# Substitutions in a minibinder against a pyridoxamine 5'-phosphate oxidase family protein

The target is a pyridoxamine 5'-phosphate oxidase family protein from Dactylosporangium.

Target sequence: MGAFEDVARAVLDGNRYVVLGTADGEGRPWVSPVFYTLSGYRELIWMSSPGARHSRNLAERPEVSLVVYDSSLPVGEPDAVYMAGVAAEVTGSAVAAVAAAYGDAALPKGGRRVKIDEVTGDGVYRMYRATVREHWVLDPDSRPDGRASVTL

Starting binder sequence: MSDLERELDEVLEVLEKVAREGSESARTLIALIARIREAARQGDIEALESLLAELRVQRQRADKEVRILFVAVHHDLRKFIRELRRAQQ

Predicted starting complex, target first:
Amino acid sequence: MGAFEDVARAVLDGNRYVVLGTADGEGRPWVSPVFYTLSGYRELIWMSSPGARHSRNLAERPEVSLVVYDSSLPVGEPDAVYMAGVAAEVTGSAVAAVAAAYGDAALPKGGRRVKIDEVTGDGVYRMYRATVREHWVLDPDSRPDGRASVTL
Amino acid sequence: MSDLERELDEVLEVLEKVAREGSESARTLIALIARIREAARQGDIEALESLLAELRVQRQRADKEVRILFVAVHHDLRKFIRELRRAQQ
């Protein structure tokens, strides 16, 4: 287990918002910060309206870029974890378990539990899950992008 | 001896006061500084790079008032490592 993997885990554990990078069917980019929880370090879970631009984009194109960063650090010493993968609405029999796990993980971060009828049927929200294929951690000495690939 | 030793001594003065007031993150950084001094004395670049990463890990957990000291130590150590690499070429 490498030192950069430990940094990536600490950043993912220690922060509350992820910025999603999505695109519509014509490739137009959109960025959306959302409150997230983790299910292991390869899955991020959030709750959003299916009418939101990022939700509509993911329904057309499941590819997603993600970044978690710590904006509380002084200028010049940032920390960030970059990710790439796919994301989709959680549907069917998995919704109840995912919503419960999301709520349990959200509480210590200042979030809330989720009622199942908010995220199913006529509910205003849905559960979303990203499956992360690649992780990188910020490293100013790495070329070309200032980030080092890590396996989590 | 080195600029790193002086820089670390300056940070330690602040940390010892904060640790006496009960800060667990100040005690953590004091312990990391001791490890940095030992690795620096040995010229052990691999150990120093591991300690750079540990500073980043621990500052995610640090009290707000101590975070800036983690950043200062990280900056000073990174500079020292670059100088040490050049000296070994």
């Amino acid at each position: 287990m490498g030192a950069f993997e430990d940094v990536a885990r600490a950043v993912l554990d220690g922060n509350r918002y992820v910025v999603l990078g999505t695109a519509d069917g014509e490739g137009r980019p959109w960025v959306s910060p959302v409150f997230y929880t983790l299910s292991g370090y390869r899955e991020l879970i959030w709750m959003s309206s299916p009418g939101a631009r990022h939700s509509r984009n993911l329904a057309e194109r499941p590819e997603v870029s993600l970044v978690v960063y710590d904006s509380s650090l002084p200028v010049g010493e940032p920390d960030a974890v970059y990710m790439a993968g796919v994301a989709a609405e959680v549907t069917g029999s998995a919704v109840a378990a995912v919503a419960a796990a999301y709520g349990d993980a959200a509480l210590p971060k200042g979030g809330r539990r989720v009622k199942i009828d908010e995220v199913t049927g006529d509910g205003v929200y849905r559960m979303y899950r990203a499956t992360v294929r690649e992780h990188w951690v910020l490293d100013p000495d790495s070329r070309p992008d200032g980030r080092a690939s890590v396996t989590l | 001896m080195s600029d790193l030793e002086r820089e670390l001594d300056e940070v330690l003065e602040v940390l010892e006061k904060v640790a006496r007031e009960g800060s667990e993150s100040a005690r953590t950084l004091i312990a990391l500084i001791a490890r940095i001094r030992e690795a620096a004395r040995q010229g052990d670049i691999e150990a120093l790079e591991s300690l750079l990463a540990e500073l980043r890990v621990q500052r995610q957990r640090a009290d707000k008032e101590v975070r800036i000291l983690f950043v200062a130590v990280h900056h000073d150590l990174r500079k020292f490592i670059r100088e040490l690499r050049r000296a070994q070429q």

All structures and outcomes here are a model's predictions, plausible but not checked by experiment.

## Helix 3 and the target's N-terminal helix

Binder Arg56 lies against target Val7, forms a salt bridge with Asp79 and hydrogen-bonds to the Leu138 backbone. What does R56A do?

Result: The mutant ranks worse than the start. It cannot be placed reliably on the target, but alanine presumably gives up both polar links.

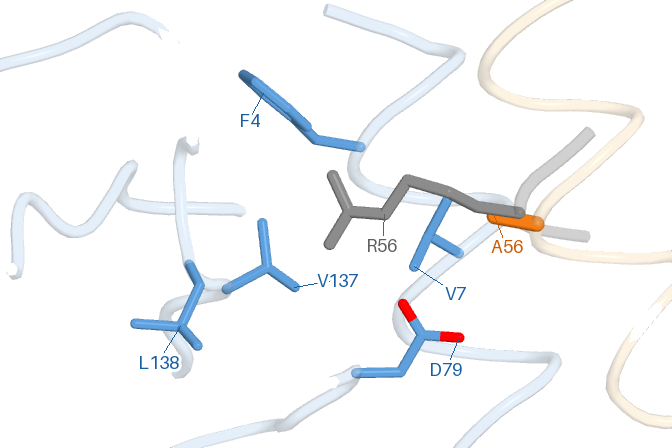
R56A near target Val7, Asp79 and Leu138, with the old side chain gray, the new one orange and target residues blue. Each close-up shows one of several predicted models, with close polar atoms joined by dashes; some don't hold up in repeat predictions, and the text doesn't count them.

Binder Val57 rests on target Asp6, Val7 and Ala10. How does V57M fare?

Result: Predicted affinity falls. The binding geometry is uncertain, so the contacts offer no explanation.

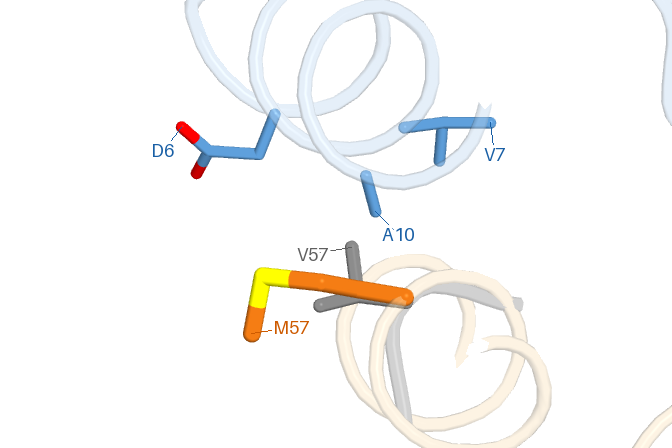
V57M beside target Asp6, Val7 and Ala10.

What follows when R56L puts leucine in place of the arginine that meets target Val7, Asp79 and Leu138?

Result: This is computed to be unfavorable, and no dependable pose emerges. A hydrocarbon side chain probably cannot make up for the polar bonds.

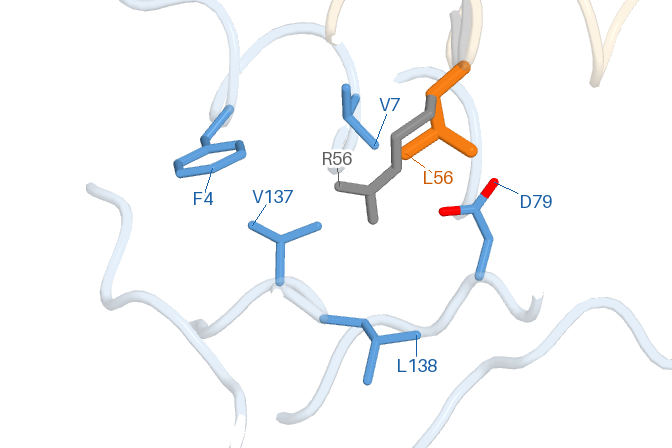
R56L laid onto the earlier design's pose, near target Val7, Asp79 and Leu138.

Binder Ala53 touches only target Ala3. What is the effect of A53L?

Result: The mutant ranks far better and becomes the current lead. Leu53 reaches target Phe4 and Val7 as well as Ala3, likely burying hydrophobic surface that alanine is too short to cover.

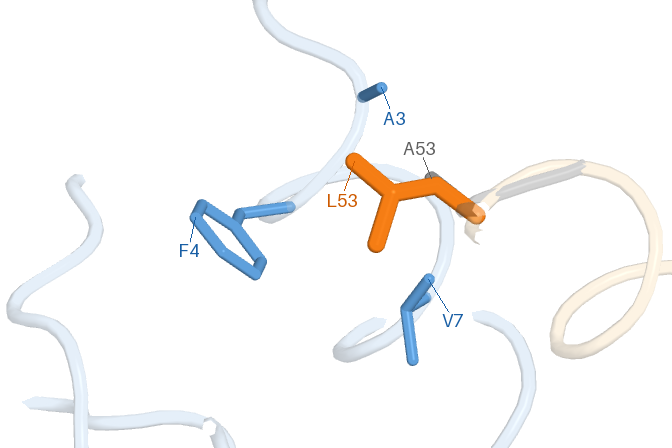
A53L with target Ala3, Phe4 and Val7.

## Helix 3 and the region around target Asp70 and Asp79

In the A53L lead, binder Gln60 sits against target Ala10 and Val11 and hydrogen-bonds to Asn15 and Asp70. How does Q60Y compare?

Result: Predicted affinity falls sharply. Tyr60 keeps the packing, and both touches and bonds to target Asp70, but loses the bond to Asn15. That loss and the ring's bulk may both count.

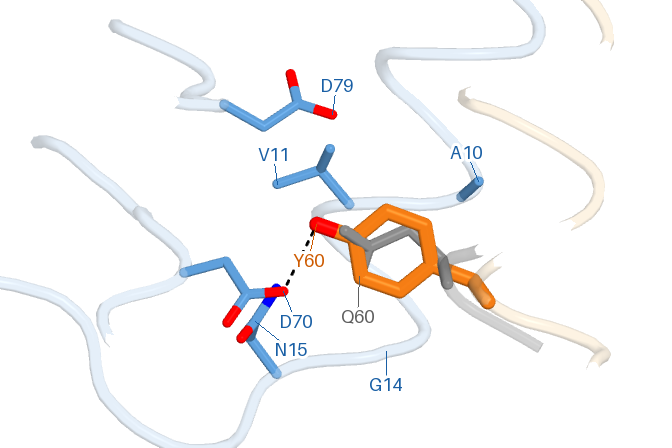
Q60Y among target Ala10, Val11, Asn15 and Asp70.

With Leu53 in the binder, Arg56 still engages target Val7, Asp79 and Leu138. What does R56A do in this setting?

Result: It is predicted to be strongly deleterious. Ala56 only grazes target Val7 and Asp79, and binder Val71 loses contact with target Glu77. Binder Gln60 gains a hydrogen bond to target Asp79, apparently a poor replacement for the salt bridge.

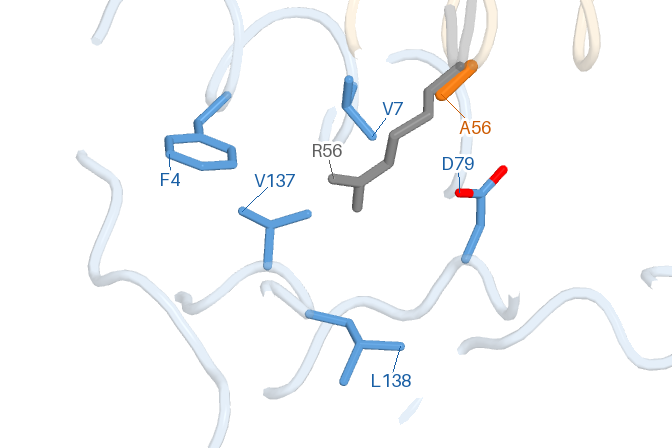
R56A with target Val7, Asp79 and Leu138.

In the current lead, binder Arg59 leans on target Leu73 and forms salt bridges with Glu77 and Asp79. How does R59N rank?

Result: It ranks far worse. Asn59 hardly reaches target Leu73 and makes neither salt bridge, suggesting that length and charge matter here.

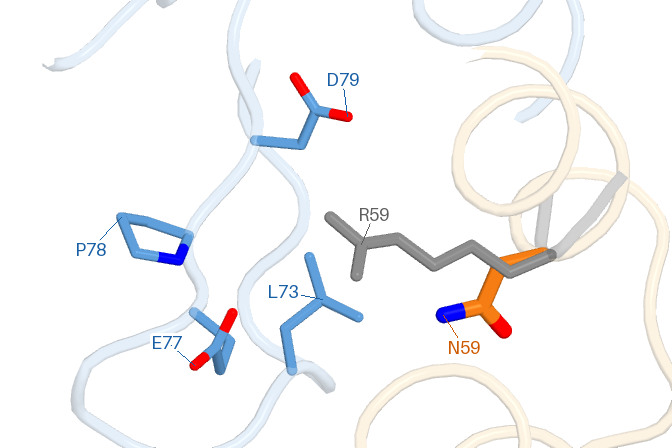
R59N near target Leu73, Glu77 and Asp79.

R56M puts a flexible, uncharged chain where arginine contacts target Val7, Asp79 and Leu138. What happens?

Result: The substitution is predicted to diminish binding greatly. The model settles on no clear pose; flexibility alone seems insufficient.

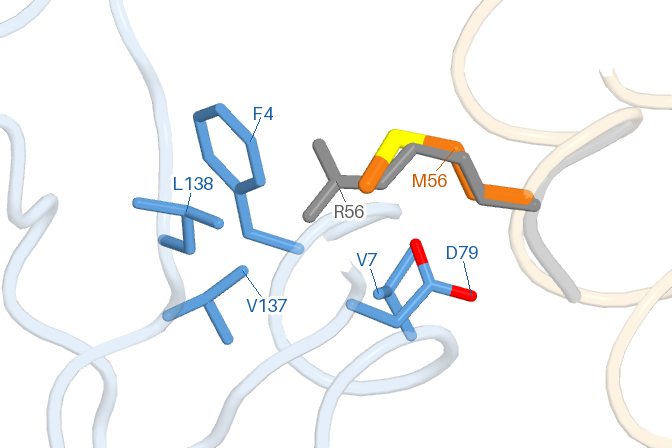
R56M beside target Val7, Asp79 and Leu138.

Binder Gln60 offers its amide to target Asn15 and Asp70 while touching Ala10 and Val11. What comes of Q60M?

Result: The mutant ranks worse than the current lead. Met60 fits against target Ala10, Val11 and Asp70 without either hydrogen bond. Tyrosine also loses the Asn15 bond, which points to a role for the amide.

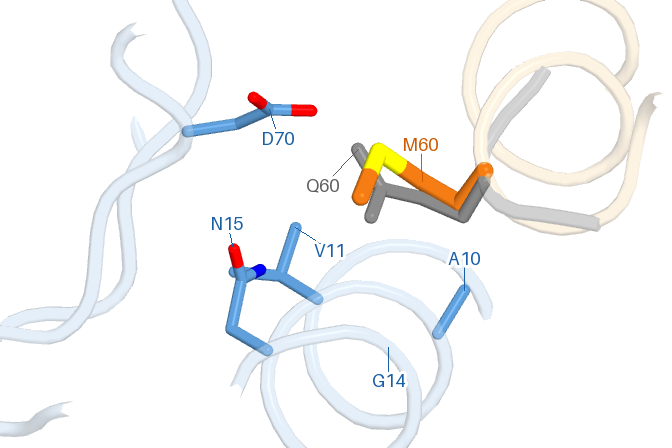
Q60M among target Ala10, Val11, Asn15 and Asp70.

What if R56Y replaces the arginine at target Val7, Asp79 and Leu138 with a hydroxyl-bearing ring?

Result: This is computed to be highly unfavorable. The placement is unreliable, though a neutral hydroxyl is unlikely to match arginine's charge pairing.

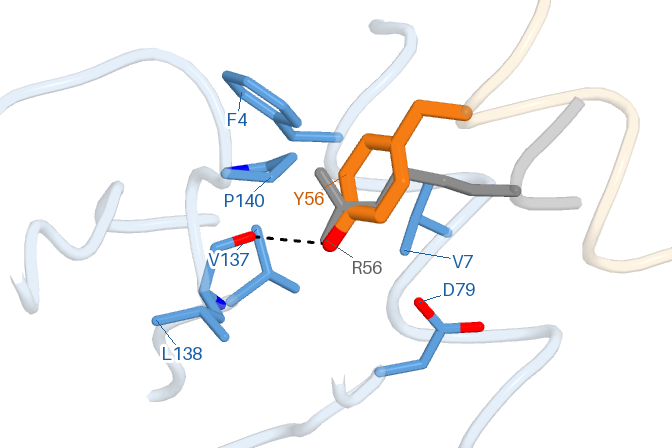
R56Y near target Val7, Asp79, Leu138 and Pro140.

R56W swaps the same arginine, the partner of target Val7, Asp79 and Leu138, for tryptophan. Which way does the prediction go?

Result: Predicted affinity falls steeply, and no trustworthy pose is found. The missing charge is again a plausible cause.

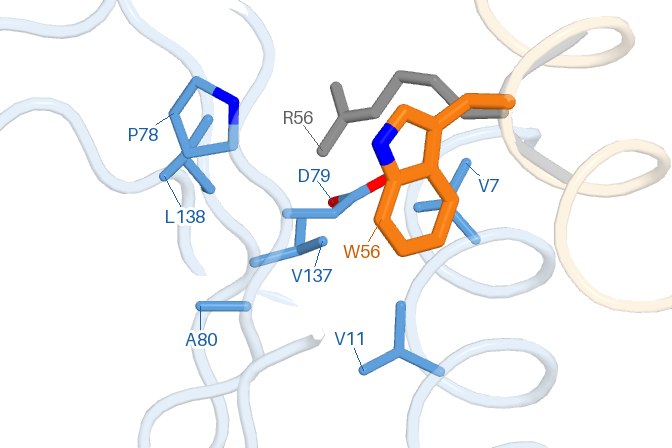
R56W laid onto the earlier design's pose, near target Val7, Asp79 and Leu138.

Binder Arg59 spans target Leu73, Glu77 and Asp79. How does R59M perform?

Result: It ranks far worse. Met59 retains contact with target Leu73, and binder Arg78 picks up target Pro140, but both salt bridges at position 59 disappear. Reach without charge appears inadequate.

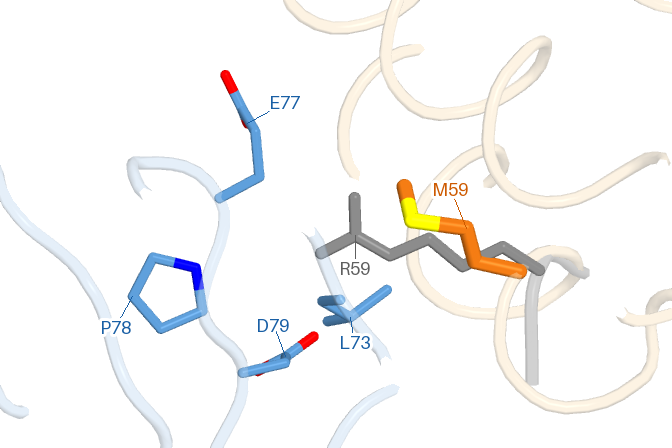
R59M with target Leu73, Glu77 and Asp79.

## Helices 3 and 4 and the target's loops

Binder Arg67, on helix 4, makes a salt bridge with target Asp70 and a hydrogen bond to Ser72. What does R67K do?

Result: It is predicted to boost binding, making A53L+R67K the current lead. Lys67 preserves both polar links and also lies against target Leu73, which may account for the gain.

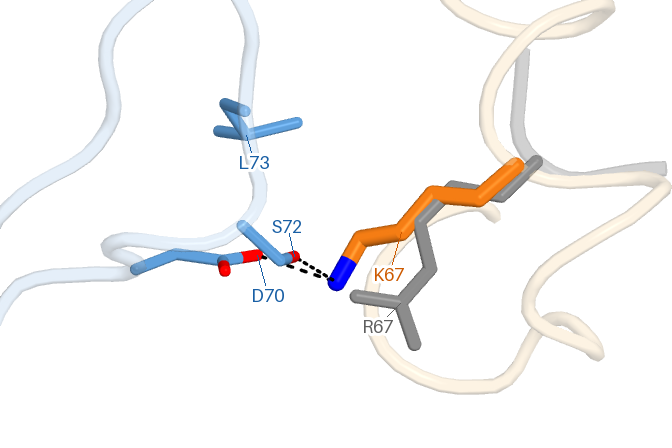
R67K beside target Asp70, Ser72 and Leu73.

In A53L+R67K, binder Arg56 keeps its contacts with target Val7, Asp79 and Leu138. How does R56W fare on this background?

Result: The mutant ranks far worse. Trp56 touches target Phe4, Val7, Val137, Asp139 and Pro140 and hydrogen-bonds to Asp79, but the salt bridge and Leu138 backbone bond are gone. Its neighbors adjust: binder Leu53 loses target Phe4 and Val7, binder Val57 trades target Asp6 for Ala3, and binder Gln60 gains target Val7 and a bond to Asp79. The ring likely disturbs good packing as well as removing the charge.

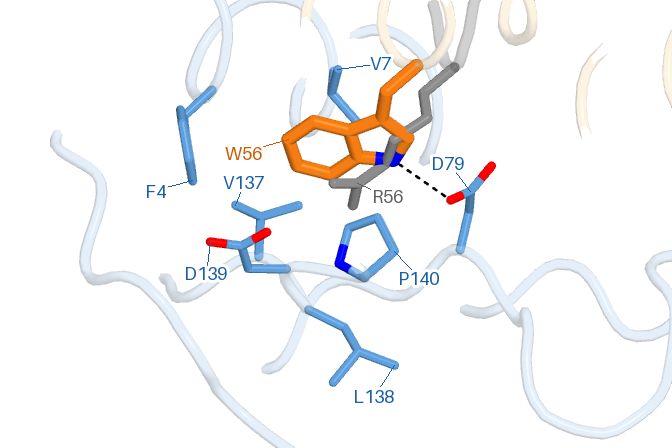
R56W among target Phe4, Val7, Asp79, Val137 and Pro140.

Binder Val71, on helix 4, rests against target Pro74 and Glu77. What is the effect of V71S?

Result: Predicted affinity rises, and A53L+R67K+V71S becomes the current lead. Ser71 keeps both contacts, while binder His74 gains packing against target Glu77 and binder Gln60 against target Asp70. A smaller, polar residue may let the binder settle closer to this loop.

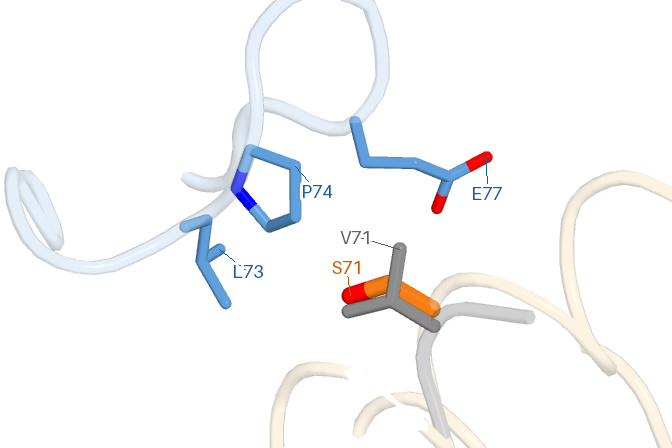
V71S with target Leu73, Pro74 and Glu77.

Binder Glu54, on helix 3, only brushes target Met1 and Gly2. What does E54L do?

Result: It is predicted to be neutral and is not carried forward. Leu54 makes no lasting target contact, and binder Leu53 loses a contact with target Gly2. Position 54 is probably too peripheral to matter much.

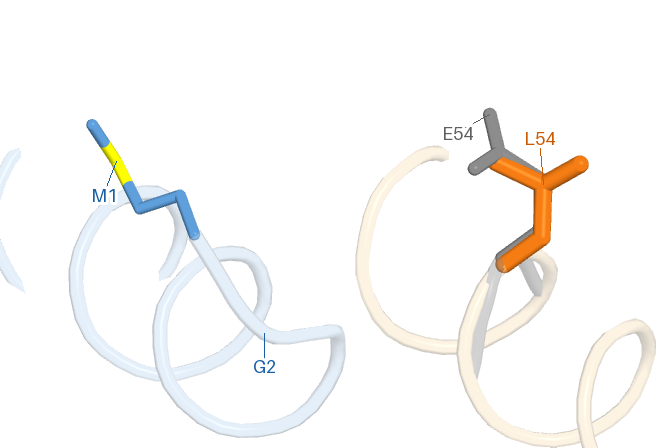
E54L near target Met1 and Gly2.

Binder Arg59 still lies on target Leu73 and pairs with Glu77 and Asp79. How does R59Y compare with the current lead?

Result: It is computed to be very unfavorable. Tyr59 keeps only the contact with target Leu73. Target Asp70 also loses its hydrogen bond and packing with binder Gln60 and its salt bridge with binder Lys67. As with asparagine and methionine, the lost charge is the likely main cause.

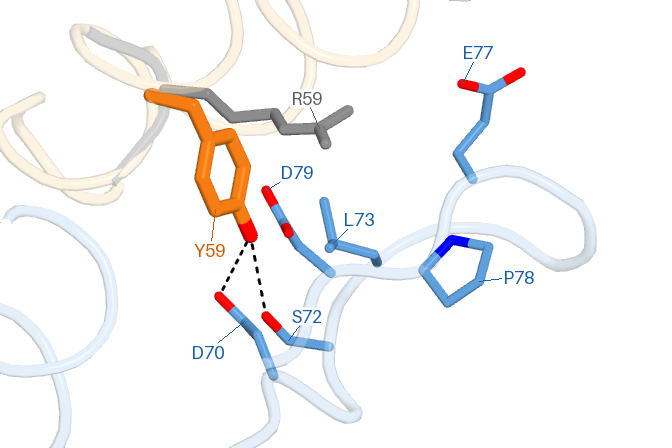
R59Y among target Asp70, Leu73, Glu77 and Asp79.

## The whole interface

The best design is A53L+R67K+V71S, which ranks far better than the start and has a confidently predicted interface.

Final binder sequence: MSDLERELDEVLEVLEKVAREGSESARTLIALIARIREAARQGDIEALESLLLELRVQRQRADKEVKILFSAVHHDLRKFIRELRRAQQ

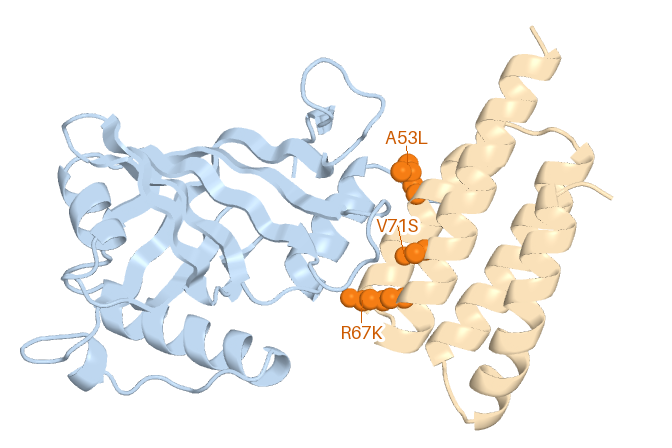
The final complex, with the target pale blue, the binder pale orange and the side chains of A53L+R67K+V71S as orange spheres.

On binder helix 3, the predictions favor arginine at positions 56 and 59. Both pair with target Asp79, while the first also bonds to the Leu138 backbone and the second pairs with Glu77. Against the target's N-terminal helix, they favor hydrophobic residues of suitable size: leucine over alanine at 53, but valine over methionine at 57. Glutamine is preferred at 60, where it bonds to both target Asn15 and Asp70.

On helix 4, the predictions favor lysine at 67, facing target Asp70, Ser72 and Leu73, and a small, polar serine at 71, beside target Pro74 and Glu77. The model also links binder His74 to target Glu77, binder Arg78 to target Asp141 and, on helix 3, binder Ser50 to the backbone of target Gly2, though no mutant tests these positions.

The predictions argue against trading the charged or hydrogen-bonding groups at binder positions 56, 59 and 60 for hydrophobic or aromatic bulk, even when the new residue touches more of the target. Shorter neutral residues in place of either arginine are also disfavored.